Shaping a helical minibinder against an ABM domain protein

The surface this binder covers is built mostly from helices and loops. The helices display arginines and a lysine among nonpolar side chains, while the loops offer acidic residues, exposed backbone and more arginines near the end of the chain. It belongs to an ABM domain-containing protein from Actinomycetes, and the binder is a 64-residue miniprotein that meets it with two helices.

Target sequence: MLVVTRLRTPSGPDTPSGPGNPDPAAEQGLREGLLRALAILAAKPGYVGGGVGRNIDDPTLWVLTTHWKNVGSYRRALGSYEGKMHIQPLMVHALDEPSAYEVVEEGTDLNEARSRSLG

Starting binder: SKEYREVLAELNETKRDHRQNLRELRAKYGESGAERKLKKWLDLFFREAKRIKENQLDAIASAQ

The predicted pose of the binder on its target:
Amino acid sequence: MLVVTRLRTPSGPDTPSGPGNPDPAAEQGLREGLLRALAILAAKPGYVGGGVGRNIDDPTLWVLTTHWKNVGSYRRALGSYEGKMHIQPLMVHALDEPSAYEVVEEGTDLNEARSRSLG
Amino acid sequence: SKEYREVLAELNETKRDHRQNLRELRAKYGESGAERKLKKWLDLFFREAKRIKENQLDAIASAQ
Repeated sequence: MLVVTRLRTPSGPDTPSGPGNPDPAAEQGLREGLLRALAILAAKPGYVGGGVGRNIDDPTLWVLTTHWKNVGSYRRALGSYEGKMHIQPLMVHALDEPSAYEVVEEGTDLNEARSRSLG
Repeated sequence: SKEYREVLAELNETKRDHRQNLRELRAKYGESGAERKLKKWLDLFFREAKRIKENQLDAIASAQ
């Protein structure tokens, strides 16, 4: 299970949201929130790996990526006390787009269900 | 089968968690801009998680 969540830095009162013009305080807040979220998720059962990134062309665009043994592990991590307190509120900044991807490896048949990778 | 029942239990847990998440969201934020955005995100996550489990059930049923 791969999760890719893209987020936009919030606008400040004097700084419009958009490419190439982040509010420094809002950017620092998002950066700290995402790094805290990653640390919480990394301690949860079924976590495999992940990272936080900022787009090289648009510094207002961020990504939180994680890899999980299954979608249930990710769901339970988000539903934990720490997930509800520190991760779910960040999603006010998430782009309105799908985030869940099935893992593709050499020999994966996308026309067949893989119960261990989906479970 | 045992595998089918285990996946069905995960699907039912997913549905219960979504209802609880929406109740807690409304209780914490009320009717607000934050509530609307987080509800949209939770609904999208729920759709994705539900679809994964339903596809898994269909695959198990087809293999039996």

All structures and binding outcomes here are computed predictions, not measurements. Each candidate is made from the best design so far, initially the starting binder, and compared with it. Mutations are always in the binder.

Problem: Glu10 to Asp would impair recognition of the target. True?

Solution: True, predicted recognition is impaired. Glu10, in the first helix, forms salt bridges with target Arg75 and Arg76. The shorter Asp keeps them, but binder Glu13 loses its bridge to Arg76. Shortening one acid may unsettle its neighbour, even though binder Leu44 picks up target Pro98.

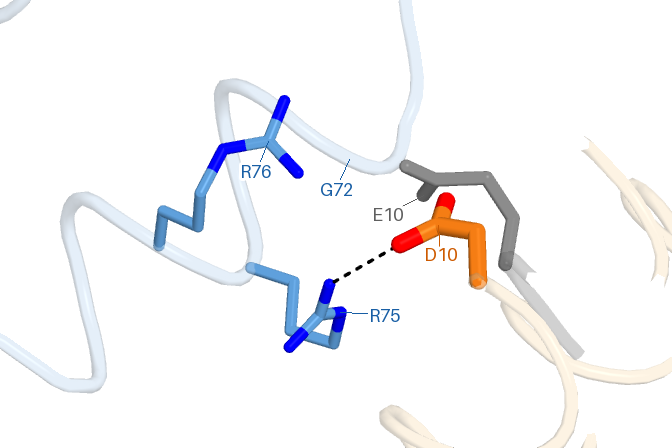
Glu10 to Asp, with the old side chain gray, the new one orange, and target Gly72, Arg75 and Arg76 blue. The close-ups each come from a single predicted structure, whose polar contacts are dashed; a bond that most other predictions lack is treated as absent in the text.

Problem: If Asn21 became Ser, would you expect a stronger or weaker binder?

Solution: Neither; predicted binding is comparable. In the first helix, Asn21 only grazes target Lys84 and Gln88, and Ser makes no lasting contact, so there is probably little to lose. Asn21 stays.

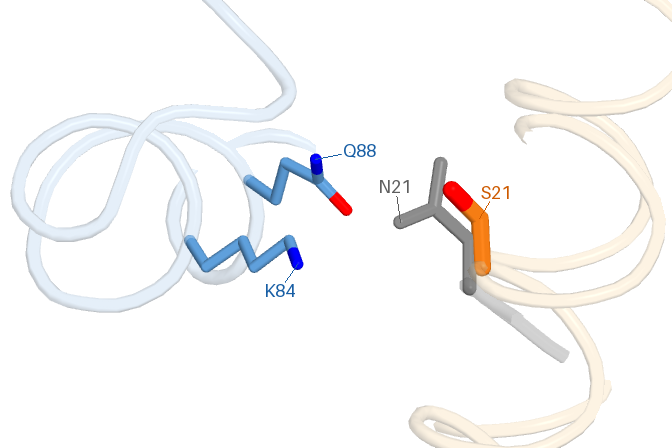
Asn21 to Ser, with target Lys84 and Gln88.

Problem: How does Lys53 to Tyr alter recognition of the target?

Solution: Predicted recognition improves greatly. Lys53, in the second helix, only brushes target Val71 and Leu118, whereas Tyr rests against Val71. Binder Trp41 also gains target Gln88, although Glu13 loosens its hold on the arginines. An aromatic ring likely suits the nonpolar valine better, and it removes a positive charge near a basic patch. Tyr53 is carried forward.

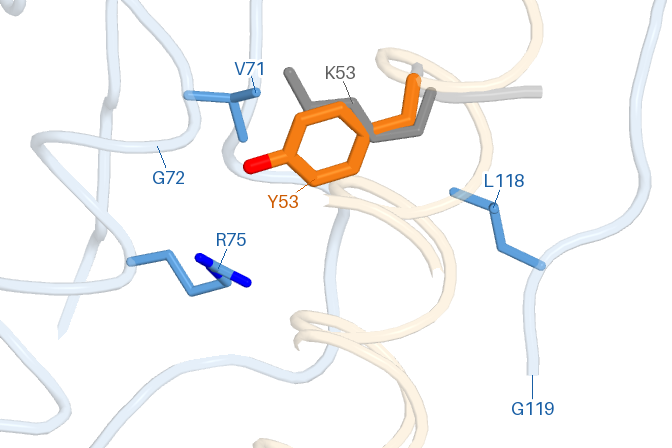
Lys53 to Tyr, with target Val71, Gly72, Arg75 and Leu118.

Problem: What's the binding outcome of Leu38 to Lys?

Solution: A large predicted reduction. From the second helix, Leu38 nestles against target Pro89, Met91 and Val92. Lys retains only Val92, and its charged tip is probably a poor match for this greasy patch.

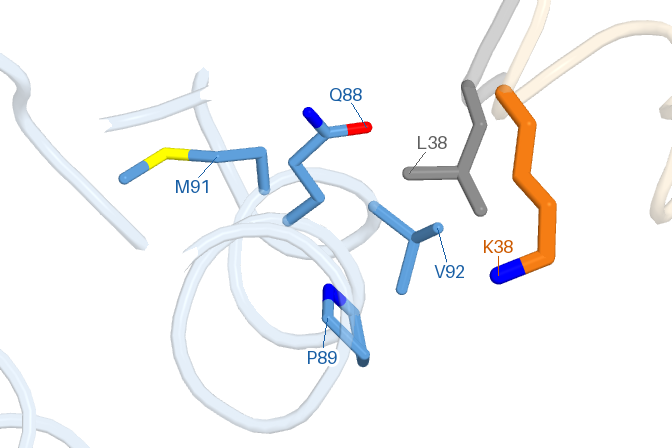
Leu38 to Lys, with target Gln88, Pro89, Met91 and Val92.

Problem: With Tyr53 in place, is binding lower or higher after Glu10 to Asp?

Solution: Lower, in the prediction. This time the salt bridges to target Arg75 and Arg76 fade to a light touch. Asp keeps the charge but fares worse in both backgrounds, which suggests that the reach of Glu matters.

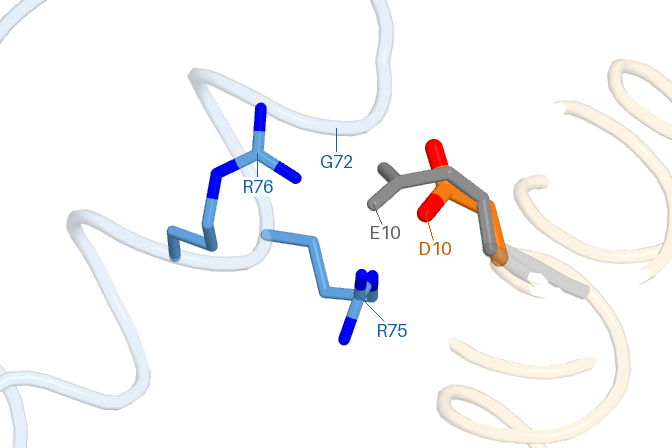
Glu10 to Asp, with target Gly72, Arg75 and Arg76.

Problem: Glu10 to Val together with Asp17 to Asn would impair recognition. True?

Solution: True, predicted recognition is severely impaired. Beforehand, Glu10 pairs with target Arg75 and Arg76, and Asp17, further along the first helix, skims Arg75. The candidate cannot be placed reliably on the target, so its contacts are unknown. Removing negative charge opposite the arginines is a plausible cause, but the mutations cannot be judged separately.

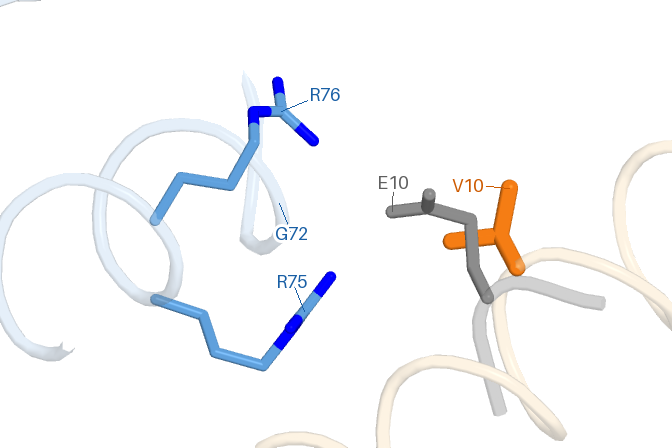
Glu10 to Val, with target Gly72, Arg75 and Arg76.

Problem: If Leu38 became Arg and Lys40 became Leu, would the binder be stronger or weaker?

Solution: Much weaker, as modelled. Arg38 still lies against target Pro89 and Val92 but loses Met91. Nearby in the second helix, Leu40 gives up the packing and salt bridge that Lys made with target Asp96. Either loss could contribute, and new contacts from binder Glu13 and Tyr53 evidently do not compensate.

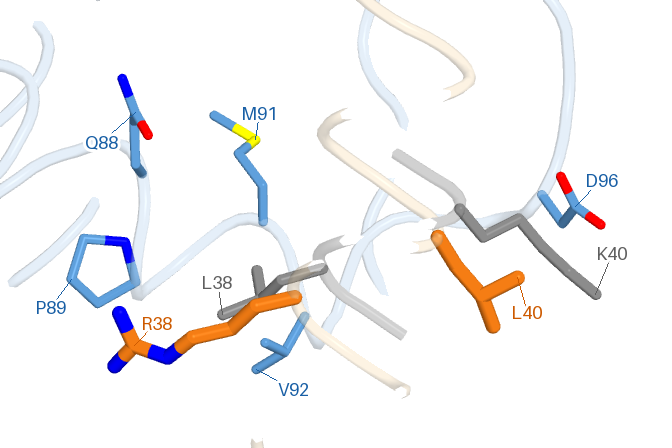
Leu38 to Arg and Lys40 to Leu, with target Pro89, Met91, Val92 and Asp96.

Problem: How does Gln56 to Ile change the way the binder recognises the target?

Solution: Predicted recognition worsens sharply. Gln56, late in the second helix, has only a glancing contact with target Val71 in the best design so far. With Ile, no trustworthy bound arrangement emerges. The contacts do not explain so large an effect.

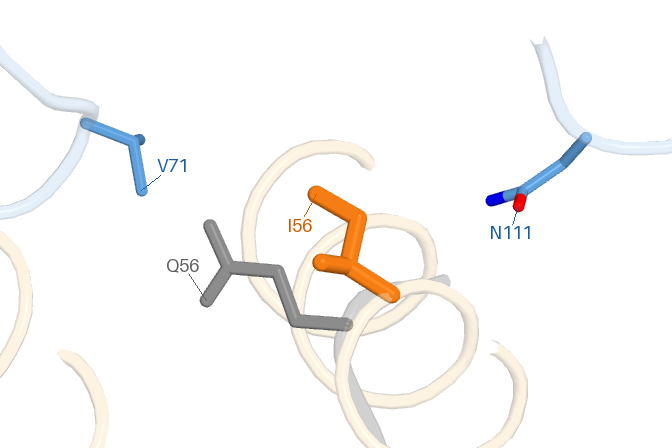
Gln56 to Ile, laid onto the earlier design's pose, with target Val71 and Asn111.

Problem: What does Asp17 to Tyr do to binding?

Solution: It reduces predicted binding. Tyr leans on target Arg75, which Asp hardly reached, but binder Leu38 loses target Pro89, and binder Phe45 trades target Leu78 for Val71. The bulky ring may gain its local contact at the expense of the second helix's fit.

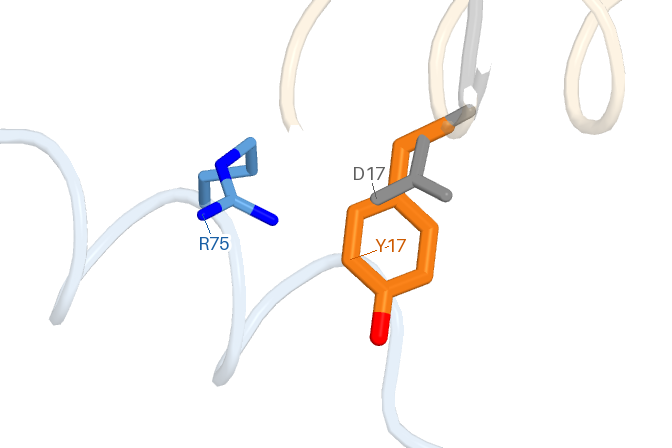
Asp17 to Tyr, with target Arg75.

Problem: Is binding lower or higher after Leu38 to Arg alone?

Solution: Far lower, by prediction. Arg keeps target Pro89 but loses Met91 and Val92, and the second helix sheds packing against target Asp96, Glu97 and Ser99. Every candidate with a positive charge at position 38 has lost that residue's contact with Met91, suggesting a need for a nonpolar side chain.

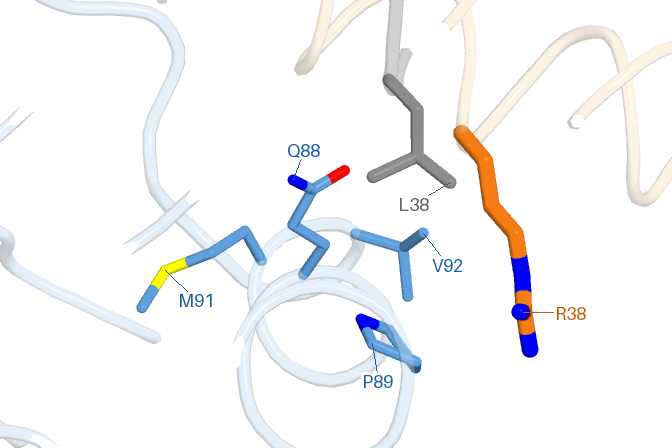
Leu38 to Arg, with target Gln88, Pro89, Met91 and Val92.

Problem: Thr14 to Glu would impair recognition of the target. True?

Solution: True, recognition is predicted to suffer. Thr14, in the first helix, sits against target Arg75 and hydrogen bonds to it. Glu swaps that bond for a salt bridge, but binder Phe45 loses target Arg75 and Leu78, and binder Leu38 loses Pro89. The longer side chain may disturb the surrounding packing despite its complementary charge.

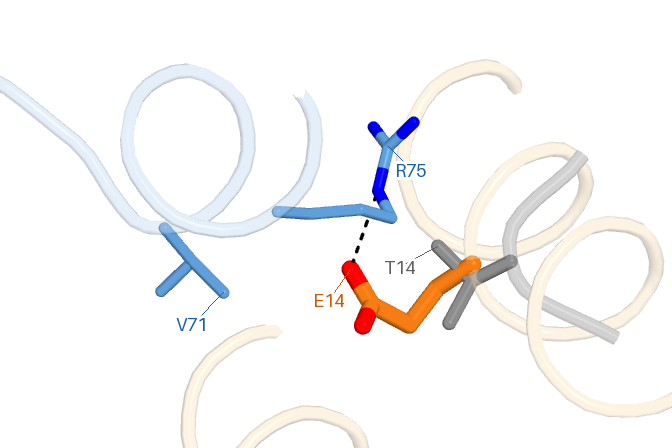
Thr14 to Glu, with target Val71 and Arg75.

Problem: If Trp41 became Val, would you call the result a stronger or weaker binder?

Solution: Neither; computed binding is comparable. Trp41, in the second helix, spans target Leu78, Gln88 and Met91, while Val reaches only Met91. Binder Lys37 takes over from Lys40 in pairing with target Asp96 and hydrogen bonds to the backbone of Ala94, which may offset the loss. Trp41 stays.

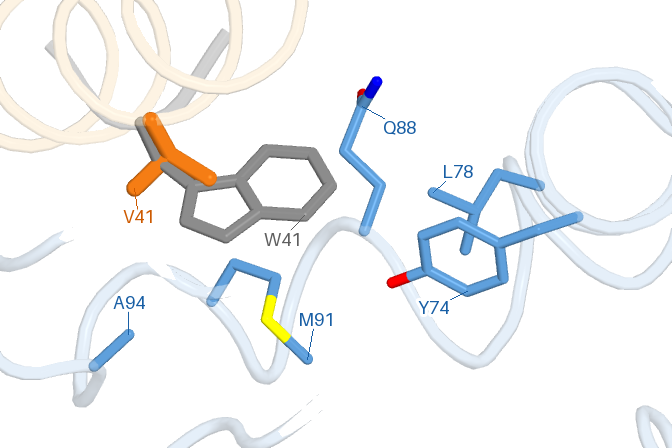
Trp41 to Val, with target Leu78, Gln88, Met91 and Ala94.

Problem: How do Leu42 to Phe and Ser62 to Arg together alter recognition?

Solution: Predicted recognition improves. In the second helix, Phe42 settles against target Gln88, which Leu only grazed, while neither Ser nor Arg at position 62 holds a contact. Binder Tyr53 gains target Arg75, although Leu38 lets go of target Pro89 and Lys40 of target Asp96. The larger ring is a tempting explanation, but neither mutation is tested alone. Both are carried forward.

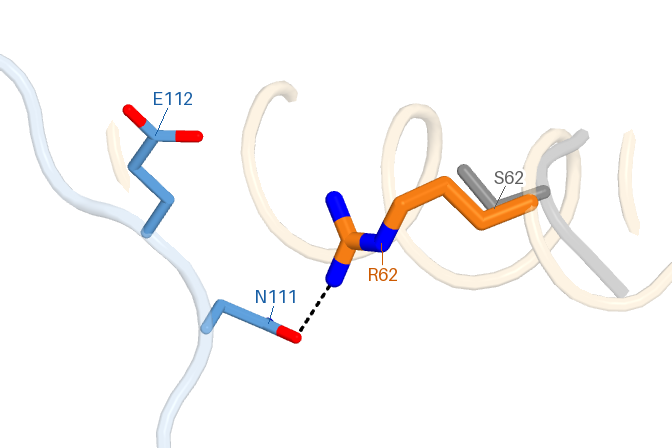
Ser62 to Arg, with target Asn111 and Glu112.

Problem: What's the binding outcome of Phe45 to Gln?

Solution: A predicted improvement. Phe45, midway along the second helix, lies against target Tyr74, Arg75 and Leu78. Gln replaces that packing with a hydrogen bond to Tyr74. Binder Trp41 gains packing with target Gln88, and binder Arg51 and Asp58 engage target Arg116, while Leu44 slips from target Glu97. A slimmer, polar side chain may let the helix seat more favorably. Gln45 is carried forward.

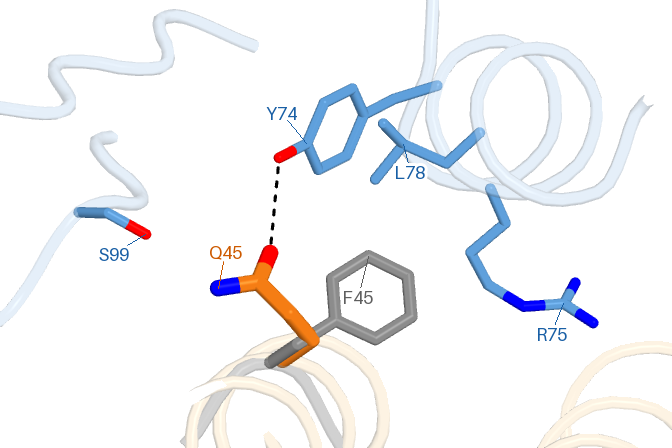
Phe45 to Gln, with target Tyr74, Arg75, Leu78 and Ser99.

Problem: Is binding lower or higher after Thr14 to Lys plus Leu44 to Phe?

Solution: Predicted binding is far lower. In the best design so far, Thr14 hydrogen bonds to target Arg75, and Leu44, in the second helix, skims target Glu97, Pro98 and Ser99. The candidate's placement is too uncertain to read contacts from. Lys may repel Arg75, or Phe may crowd the loop.

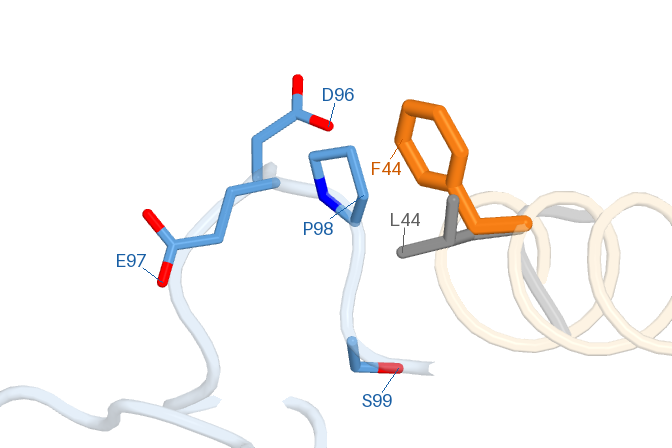
Leu44 to Phe, with target Asp96, Glu97, Pro98 and Ser99.

Problem: Tyr29 to Phe would impair recognition of the target. True?

Solution: Not true; predicted recognition stays steady. Tyr29, late in the first helix, scarcely meets target Pro89, and Phe has no persistent contact. The hydroxyl appears to matter little here, and Tyr29 stays.

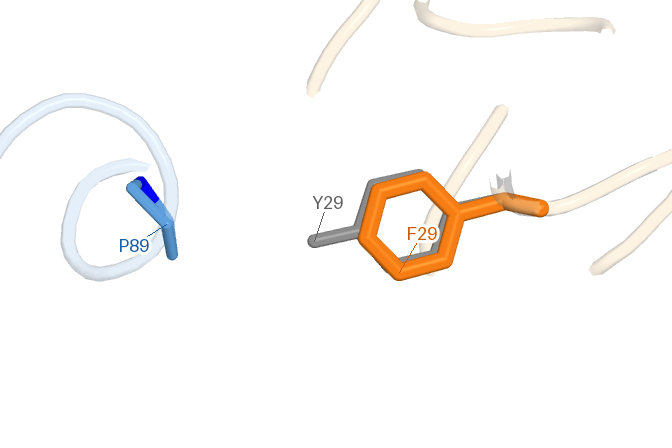
Tyr29 to Phe, with target Pro89.

Problem: If Thr14 became Arg and Asn21 became Ile, would the binder be stronger or weaker?

Solution: Much weaker, in the prediction. Arg14 still touches target Arg75 but loses the hydrogen bond and brings positive charge close to Arg76. Binder Glu10, Glu13 and Asp17 all lose their salt bridges to Arg75. Position 21 stays peripheral, brushing target Gln88 instead of Lys84. Charge repulsion seems the likelier cause, though Arg14 is not tested alone.

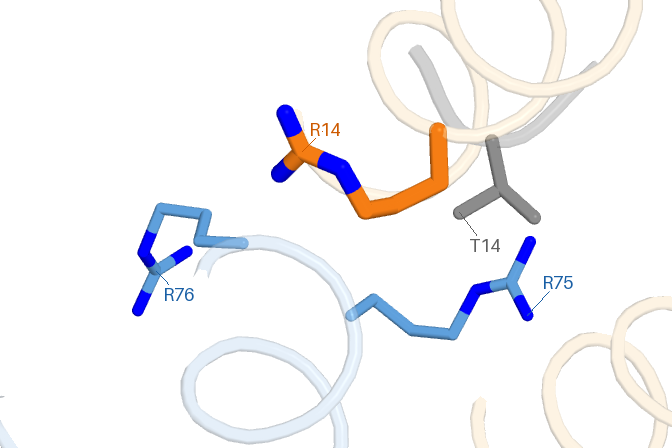
Thr14 to Arg, with target Arg75 and Arg76.

Problem: How does Glu13 to Asp alter recognition of the target?

Solution: Predicted recognition is essentially unchanged. This first-helix residue's salt bridge with target Arg75 dwindles to a faint contact, but neighbouring binder acids may be enough to satisfy the arginine. Glu13 stays.

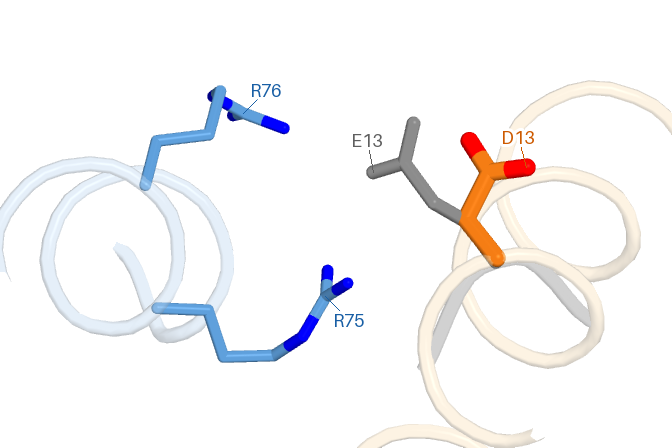
Glu13 to Asp, with target Arg75 and Arg76.

The best design overall combines Leu42 to Phe, Phe45 to Gln, Lys53 to Tyr and Ser62 to Arg. It is predicted to bind far better than the starting binder, and its interface is modelled with confidence.

Final binder: SKEYREVLAELNETKRDHRQNLRELRAKYGESGAERKLKKWFDLQFREAKRIYENQLDAIARAQ

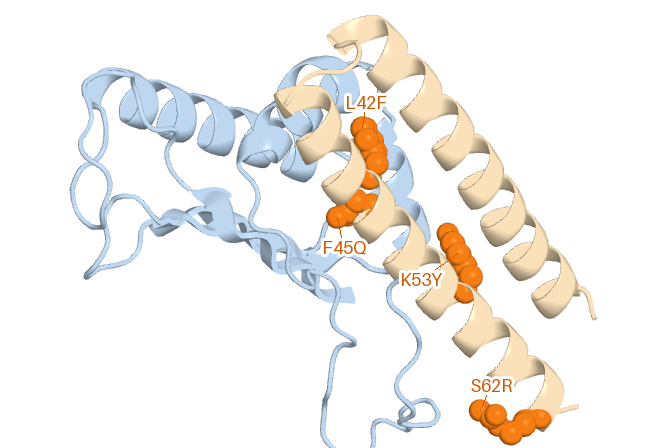
The final complex, with the target pale blue, the binder pale orange and side chains that differ from the start as orange spheres.

The predictions favor an acidic first helix facing target Arg75 and Arg76. Binder position 10 does better with Glu than Asp, position 13 accepts either, and Asp17 is preferred to a bulky Tyr. Position 14 is best served by the small, hydrogen-bonding Thr. Further along, binder Glu24 pairs with target Lys84, though no candidate tests it.

On the second helix, they favor nonpolar Leu38 against target Met91 and Val92, polar Gln45 bonding to target Tyr74, and aromatic Tyr53 against target Val71 and Arg75. Binder Phe42, on target Gln88, is supported only in combination with Arg62, and Trp41 can shrink to Val with little predicted effect in the background tested. Binder Glu48 hydrogen bonds to the target loop at Ser99 and Ala100, and binder Ile52 covers target Met1 and Val71, but neither is varied.

The predictions argue against a positive charge at binder position 38 and against Ile at position 56. Less directly, since the evidence comes from paired mutations, they also discourage a positive charge at position 14 and stripping away the acids that face the target's arginines.